User: How can a nanobody cover a site where hydrophobic side chains, which favor burial, lie among charged groups and backbone atoms that need water or a polar partner? The target is a RelE-like cytotoxic translational repressor from a Pseudomonadota toxin-antitoxin system.

Target sequence: MPELFQWITLLPMQTVAELPEYIRTADKLLSAEERQDIIRYLAEHPKDGDLMEGTGGVRKLRWRRGGQGKSGGVRVIYYFHDDAMPLYLLTLFAKGDRANLSKAERNELAGLTTLLVKAWRGKRA

Starting nanobody (VHH): QLQLVESGGGLVQAGGSMRLSCAASRNVGGFTMGWHRQAPGKQRELVAKIWLGLTYRADSVKGRFTISRDNTKNTVYLQMNSLKVEDTAVYYCAARSFFSDAEYWGQGTQVTVSS

The predicted pose of the binder on its target:
């Protein structure tokens, strides 16, 4: 009897959704290939971005931007809660110079993540 | 419902500096704040944007322009240094929603850089 020692890691690819602000920024800053590369990478590695503490799951991923006339990298700002809901691409930024978020900024971001969860649950109800 | 009012534009010599301000009529939570510009005969282009202290600047203004935000005053600033004639444009403040197509724009302020 052949034993089939098979790790079928049918990892469902994480669903990735682009929010309107991300779409607007990506259309100006990224090639179509770079945009797809970011989606593919985060679908496979949803936790690779640095967690912004106190935000309920907002992460910051460094990404090297290619193409002529472009320099430096961008930060991909995204929200990941769990694999039961989409990973949301929020926006793109250059490297920030802030050391910490203020209490007001953390509250604003936590309010945003609450709205994302509520919007997802409302669609499934 | 959200009003944005730009100020600080005017005439400046090349090599000079200028600071633009954008006052919002209320809290801009849930929005990315930014500056765009449109030179005569050109398309409007993103100059800089800010969210919670995370920033982006167009390559053409890196090292010369700095965007900042004062949430206690609902105000966003664009500090422009080492100005060049090609920076001449109408500068617009914008607030863009994360969740929808909602966006709000100021009326614009003229910046003219003379040689």
């Amino acid at each position: 009897m052949p034993e089939l020692f098979q790790w079928i890691t049918l990892l469902p690819m994480q669903t990735v959704a682009e929010l309107p602000e991300y779409i607007r920024t990506a259309d100006k800053l990224l090639s179509a290939e770079e945009r797809q590369d970011i989606i593919r990478y985060l679908a496979e590695h949803p936790k690779d971005g640095d967690l912004m503490e106190g935000t309920g799951g907002v992460r910051k991923l460094r990404w090297r931007r290619g193409g002529q006339g472009k320099s430096g990298g961008v930060r991909v700002i995204y929200y990941f809660h769990d694999d039961a809901m989409p990973l949301y691409l929020l926006t793109l930024f250059a490297k920030g110079d802030r050391a910490n978020l203020s209490k007001a900024e953390r509250n604003e971001l936590a309010g945003l993540t609450t709205l994302l969860v509520k919007a997802w649950r409302g669609k499934r109800a | 419902q959200l009003q944005l009012v730009e100020s600080g534009g005017g005439l400046v010599q090349a090599g000079g500096s200028m600071r633009l301000s954008c006052a919002a009529s209320r809290n801009v939570g849930g929005f990315t704040m930014g500056w765009h510009r449109q030179a005569p005969g050109k398309q409007r282009e993103l100059v800089a944007k800010i969210w919670l202290g995370l920033t982006y600047r167009a390559d053409s203004v890196k090292g010369r322009f700095t965007i900042s935000r004062d949430n206690t005053k609902n105000t966003v600033y664009l500090q422009m240094n080492s100005l060049k004639v090609e920076d001449t444009a109408v500068y617009y403040c914008a607030a863009r929603s994360f969740f929808s197509d909602a966006e709000y724009w100021g009326q614009g302020t003229q910046v003219t850089v003379s040689s």

Advisor: It has to fit the nonpolar surface while replacing the hydrogen bonds that polar groups lose as water leaves, here across helices, strands and loops. Every structure and outcome we discuss is computed, with no measurement behind it. Residues are numbered sequentially along each chain, not by an antibody scheme. Each candidate is compared with the parent sequence, meaning the best design so far.

User: What does Y56E do in the binder's CDR2?

Advisor: It ranks higher and becomes the parent sequence. Tyrosine lies against target L29, F93 and A94. Glutamate gives up L29, keeps the others and hydrogen-bonds to the A94 backbone. That bond may explain the gain, which comes even though binder K49 loses its salt bridge to target E21 and its hydrogen bonds to target T25 and T91.

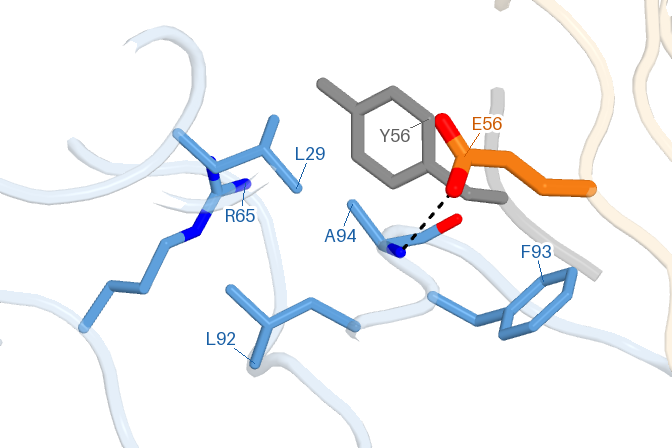
Y56E beside target L29, F93 and A94, with the old side chain gray, the new one orange and target residues blue. These views use one predicted model apiece and draw its polar contacts as dashes; the text follows the consensus of the predictions, so the two can differ.

User: How does G53K, also in CDR2, fare?

Advisor: This candidate ranks far lower. Glycine only grazes target R98, L101 and E105, and with lysine the nanobody cannot be placed reliably. A long side chain may lack room, but there are no dependable new contacts to check.

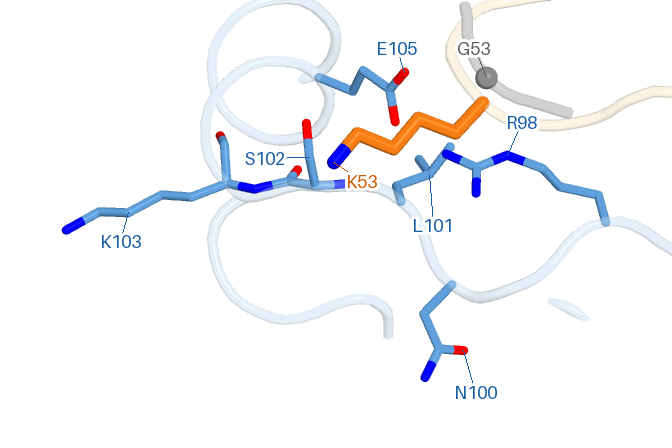
G53K laid onto the parent's pose, near target R98, L101 and E105.

User: And an uncharged side chain there, G53L?

Advisor: Binding is predicted to be much weaker. Again, glycine's light contacts give way to an uncertain arrangement of the complex. Since leucine is neutral, lysine's charge is unlikely to be the whole difficulty.

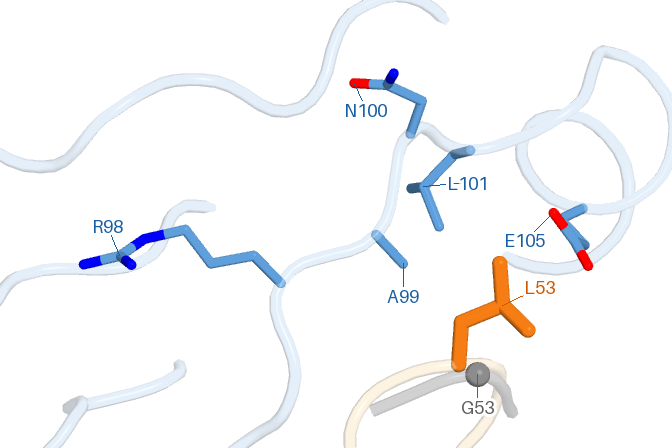
G53L with target R98, A99, L101 and E105.

User: What about T55Q, further along the loop?

Advisor: It ranks lower. Threonine brushes target F93, D97 and R98, while glutamine rests more fully against D97. The closer contact does not explain the decline, though short, branched threonine may support the local backbone better.

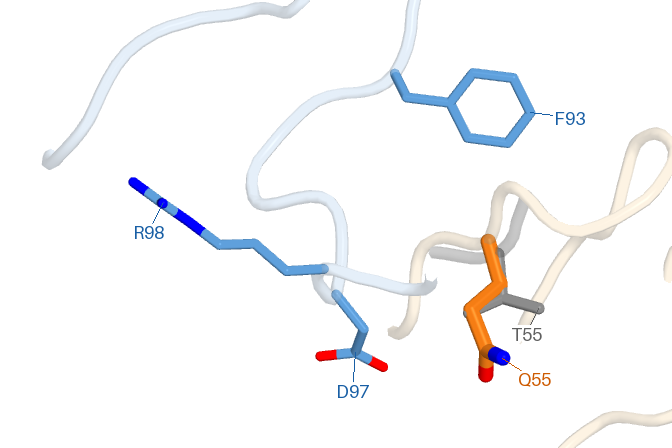
T55Q beside target F93, D97 and R98.

User: What happens with its neighbor, L54H?

Advisor: The candidate is predicted to bind more weakly. Leucine nestles among target I77, F93 and L101, whereas the more polar histidine keeps only F93, suggesting a poorer match to this hydrophobic patch. The nanobody shifts, parting its T32 from target E21 and its K49 from target L92 and F93. A new salt bridge from binder E56 to target K28, and contact between binder F99 and target L115, apparently do not compensate.

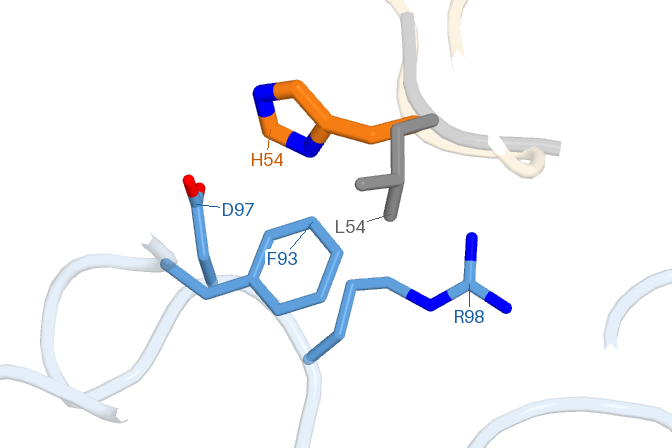
L54H near target F93, D97 and R98, with the parent laid onto the new pose.

User: In CDR3, what comes of R96Q?

Advisor: This change ranks lower. Arginine lies against target R24, close to the positive charges of both R24 and K28. Glutamine keeps the R24 contact and removes the apparent repulsion, so the contacts leave this result unexplained.

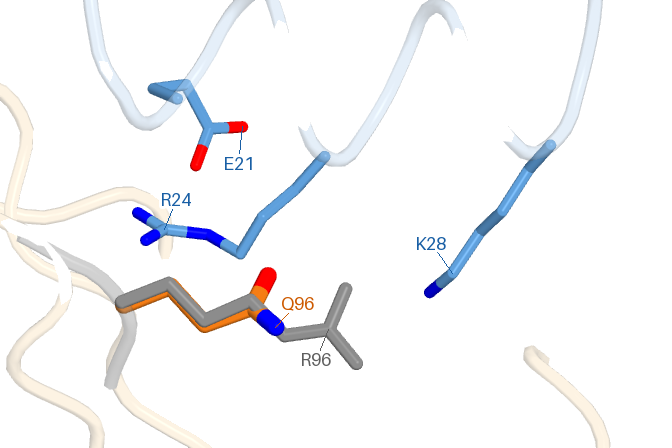
R96Q with target E21, R24 and K28.

User: Back in CDR2, how does G53A compare?

Advisor: Predicted binding is weaker. In place of glycine's glancing contacts, alanine meets target A99, while binder L54 loses target L101 and binder R57 loses its salt bridge to target D97. Even a methyl group seems to disturb how the loop sits.

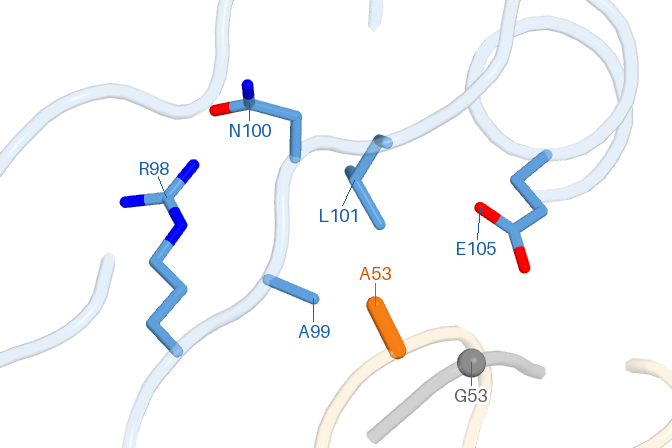
G53A among target R98, A99, L101 and E105.

User: What does K49W do at the start of CDR2?

Advisor: It ranks far below the parent sequence. Lysine hydrogen-bonds to the backbone of target L92 and lies along F93, but no trustworthy binding arrangement emerges with tryptophan. Its rigid rings may not fit where a flexible chain does.

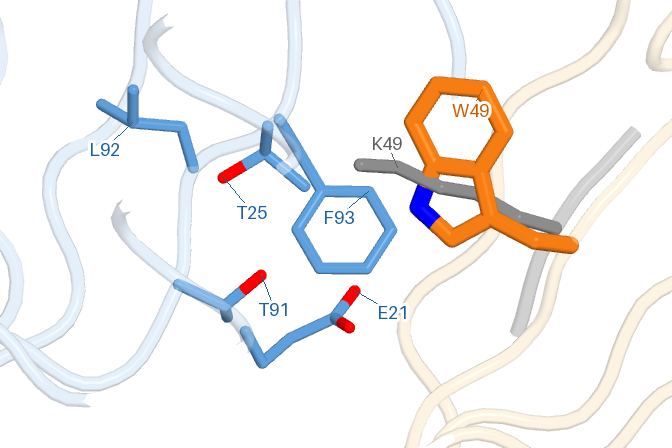
K49W near target T91, L92 and F93.

User: And a different aromatic residue, K49Y?

Advisor: This one ranks lower. Tyrosine preserves both the bond to the target L92 backbone and the F93 contact, and binder R96 is no longer near the like charge of target K28. Nothing in those contacts accounts for the drop.

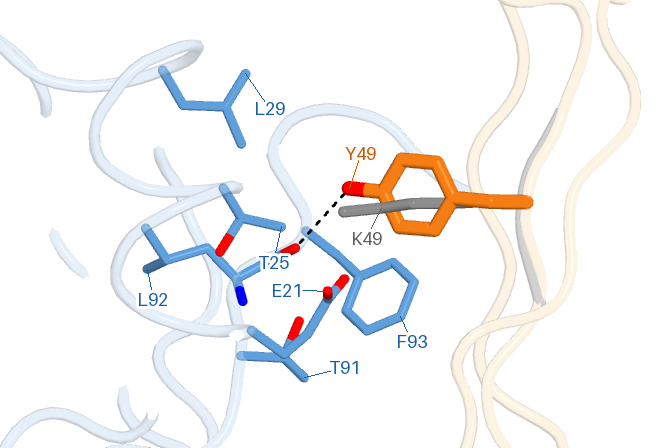
K49Y with target T25, L29, L92 and F93.

User: How about L52I in CDR2?

Advisor: It is predicted to bind more tightly, and joins Y56E in the parent sequence. Leucine contacts target E108 and L109, while isoleucine contacts L101, E105 and E108. Branching nearer the backbone changes shape without changing size, which plausibly suits target L101 and the nonpolar stems of the glutamates.

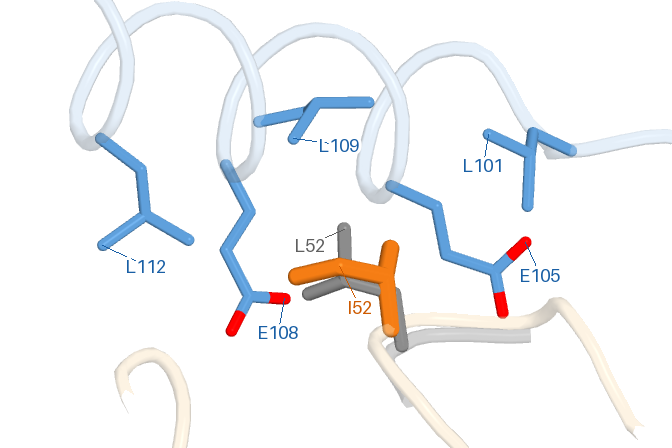
L52I beside target L101, E105, E108 and L109.

User: What is the effect of L54V?

Advisor: The candidate ranks much lower. Valine keeps target F93 but loses I77 and L101. The nanobody repositions: its K49 leaves target L92 and F93 and nears the positive K28, its I52 trades target L101 for L109, and its F98 gains target L112. Taken with histidine, this suggests the position needs leucine's reach as well as its hydrophobicity.

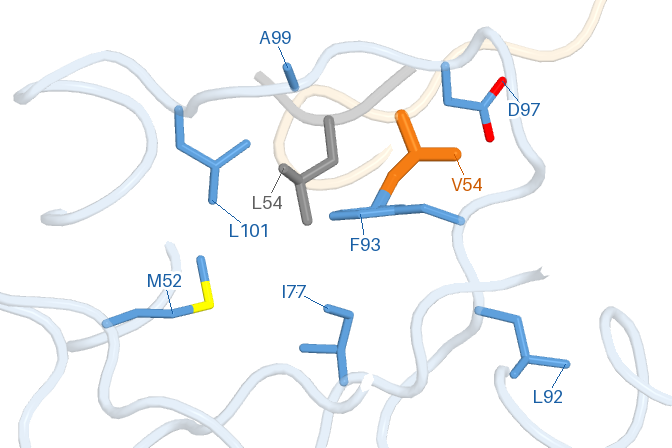
L54V with target I77, F93 and L101.

User: Where does K49M rank?

Advisor: Far lower than the parent sequence, and the complex has no reliable predicted geometry. Methionine is long and flexible like lysine, but lacks its charge and cannot donate a hydrogen bond to the target L92 backbone. Either loss could matter.

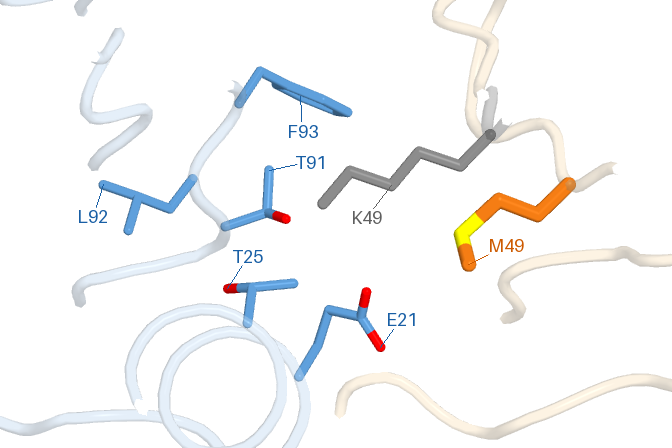
K49M near target E21, L92 and F93.

User: And the polar alternative, K49Q?

Advisor: It is expected to bind more weakly. Glutamine loses the bond to the target L92 backbone and only skims F93. Across these replacements, lysine's combination of length, flexibility and a charged tip appears hard to reproduce.

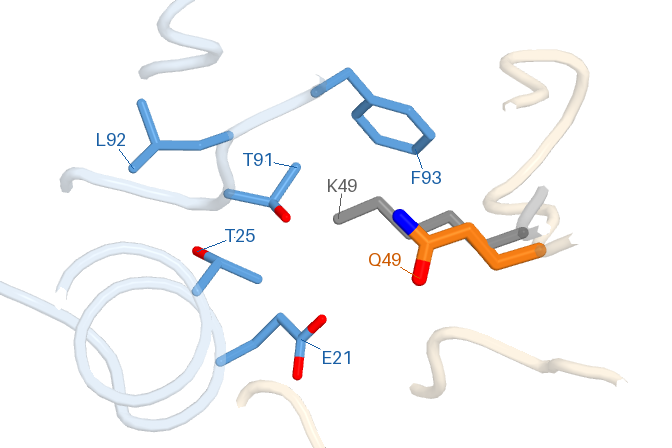
K49Q beside target T91, L92 and F93.

User: What does G53K do now that the parent sequence carries I52?

Advisor: It again ranks far lower. This time lysine is modelled against target A99 and E105, where glycine lightly touches L101 and E105. Binder K49 gains a hydrogen bond to target T25, but binder R57 loses its salt bridge to target D97, as it does with alanine.

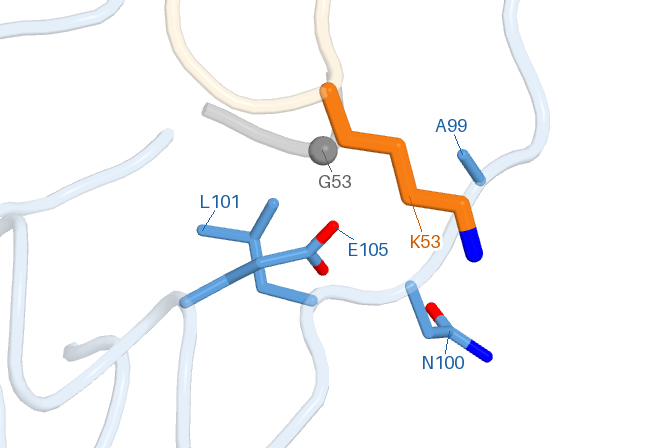
G53K with target A99, N100, L101 and E105.

User: What about a ring there, G53Y?

Advisor: Much weaker binding is predicted. Tyrosine presses against target M52, L101 and E105, and binder W51 and I52 gain target L112 and L109, respectively. However, binder I52 and L54 both lose target L101. The ring seems to make its contacts at its neighbors' expense.

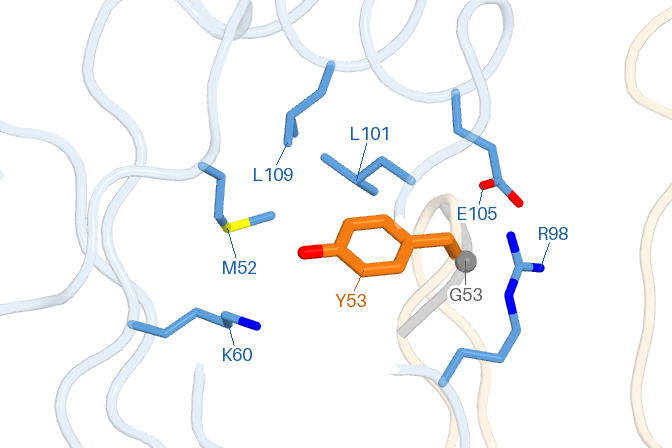
G53Y among target M52, L101, E105 and L109.

User: How does reversing a CDR3 charge with R96D turn out?

Advisor: It ranks far lower. Aspartate stays against target R24 and replaces the like-charge pairing with a salt bridge. Elsewhere, binder K49 loses target L92 and F93, binder I52 swaps target L101 for L109, and binder F98 gains target L112. The local attraction may cost too much in CDR2, although glutamine also ranks lower without those losses.

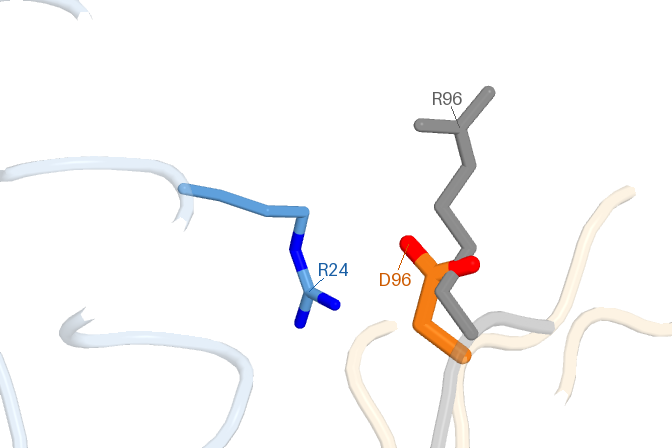
R96D beside target R24, with the parent laid onto the new pose.

User: What follows from F99L in CDR3?

Advisor: The candidate ranks higher, and the change is kept. Phenylalanine rests on target L116, whereas leucine only grazes L19, P20 and L116. Meanwhile, binder W51 and I52 both reach target L112, and binder R96 forms a salt bridge with target E21. The smaller side chain may let the rest of the interface settle more closely.

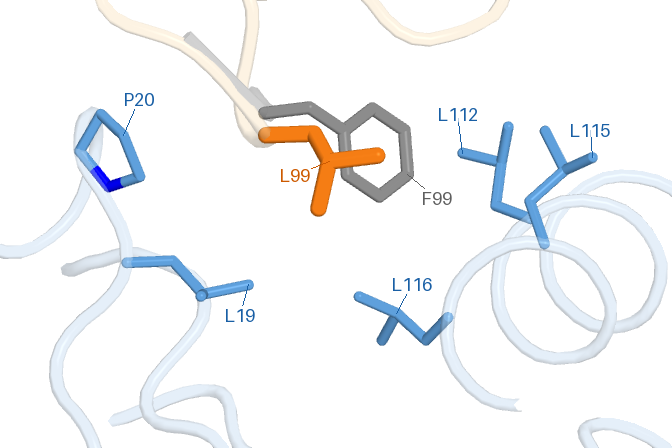
F99L with target L19, P20, L112 and L116.

User: Which design ranks highest overall?

Advisor: The one carrying Y56E, L52I and F99L. It ranks far above the starting nanobody, and its interface is predicted with confidence.

Final sequence: QLQLVESGGGLVQAGGSMRLSCAASRNVGGFTMGWHRQAPGKQRELVAKIWIGLTERADSVKGRFTISRDNTKNTVYLQMNSLKVEDTAVYYCAARSFLSDAEYWGQGTQVTVSS

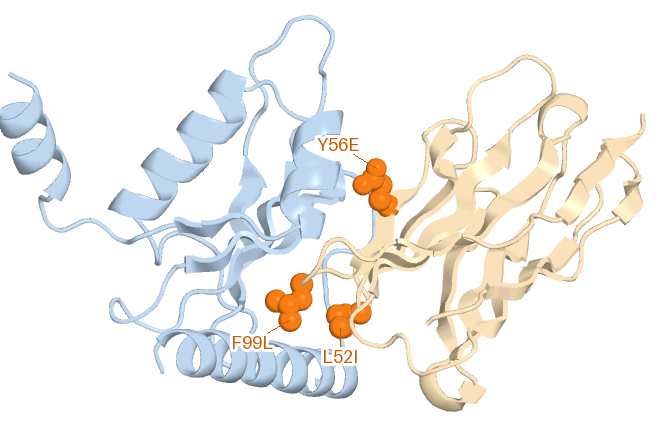
The whole final complex, with the target pale blue, the binder pale orange and the side chains changed by L52I, Y56E and F99L as orange spheres.

User: So what does this target want from a binder?

Advisor: The predictions favor a closely fitted hydrophobic center from CDR2. Binder W51 covers target L90, T91, F93, L109 and L112, though no change tests it. Isoleucine suits binder position 52, against target L101 and L112, and position 54 favors leucine's reach toward target I77, F93 and L101. Between them, glycine outranks every replacement tried.

Around that center, they favor polar links to the target backbone: lysine at 49 to target L92, threonine at 55 to target R98, and glutamate at 56 to target A94. Binder R57 and framework R69, both untested, add salt bridges to target D97 and E108, respectively. In CDR3, the unchanged F98 lies among target leucines, position 99 does better with leucine than phenylalanine, and arginine is preferred at 96 despite nearby target R24.

The predictions argue against adding a side chain at binder position 53, making 54 shorter or more polar, or replacing K49, T55 or R96 in the ways tried. They also caution against judging a change by its own new contact or salt bridge without checking what the rest of the interface loses.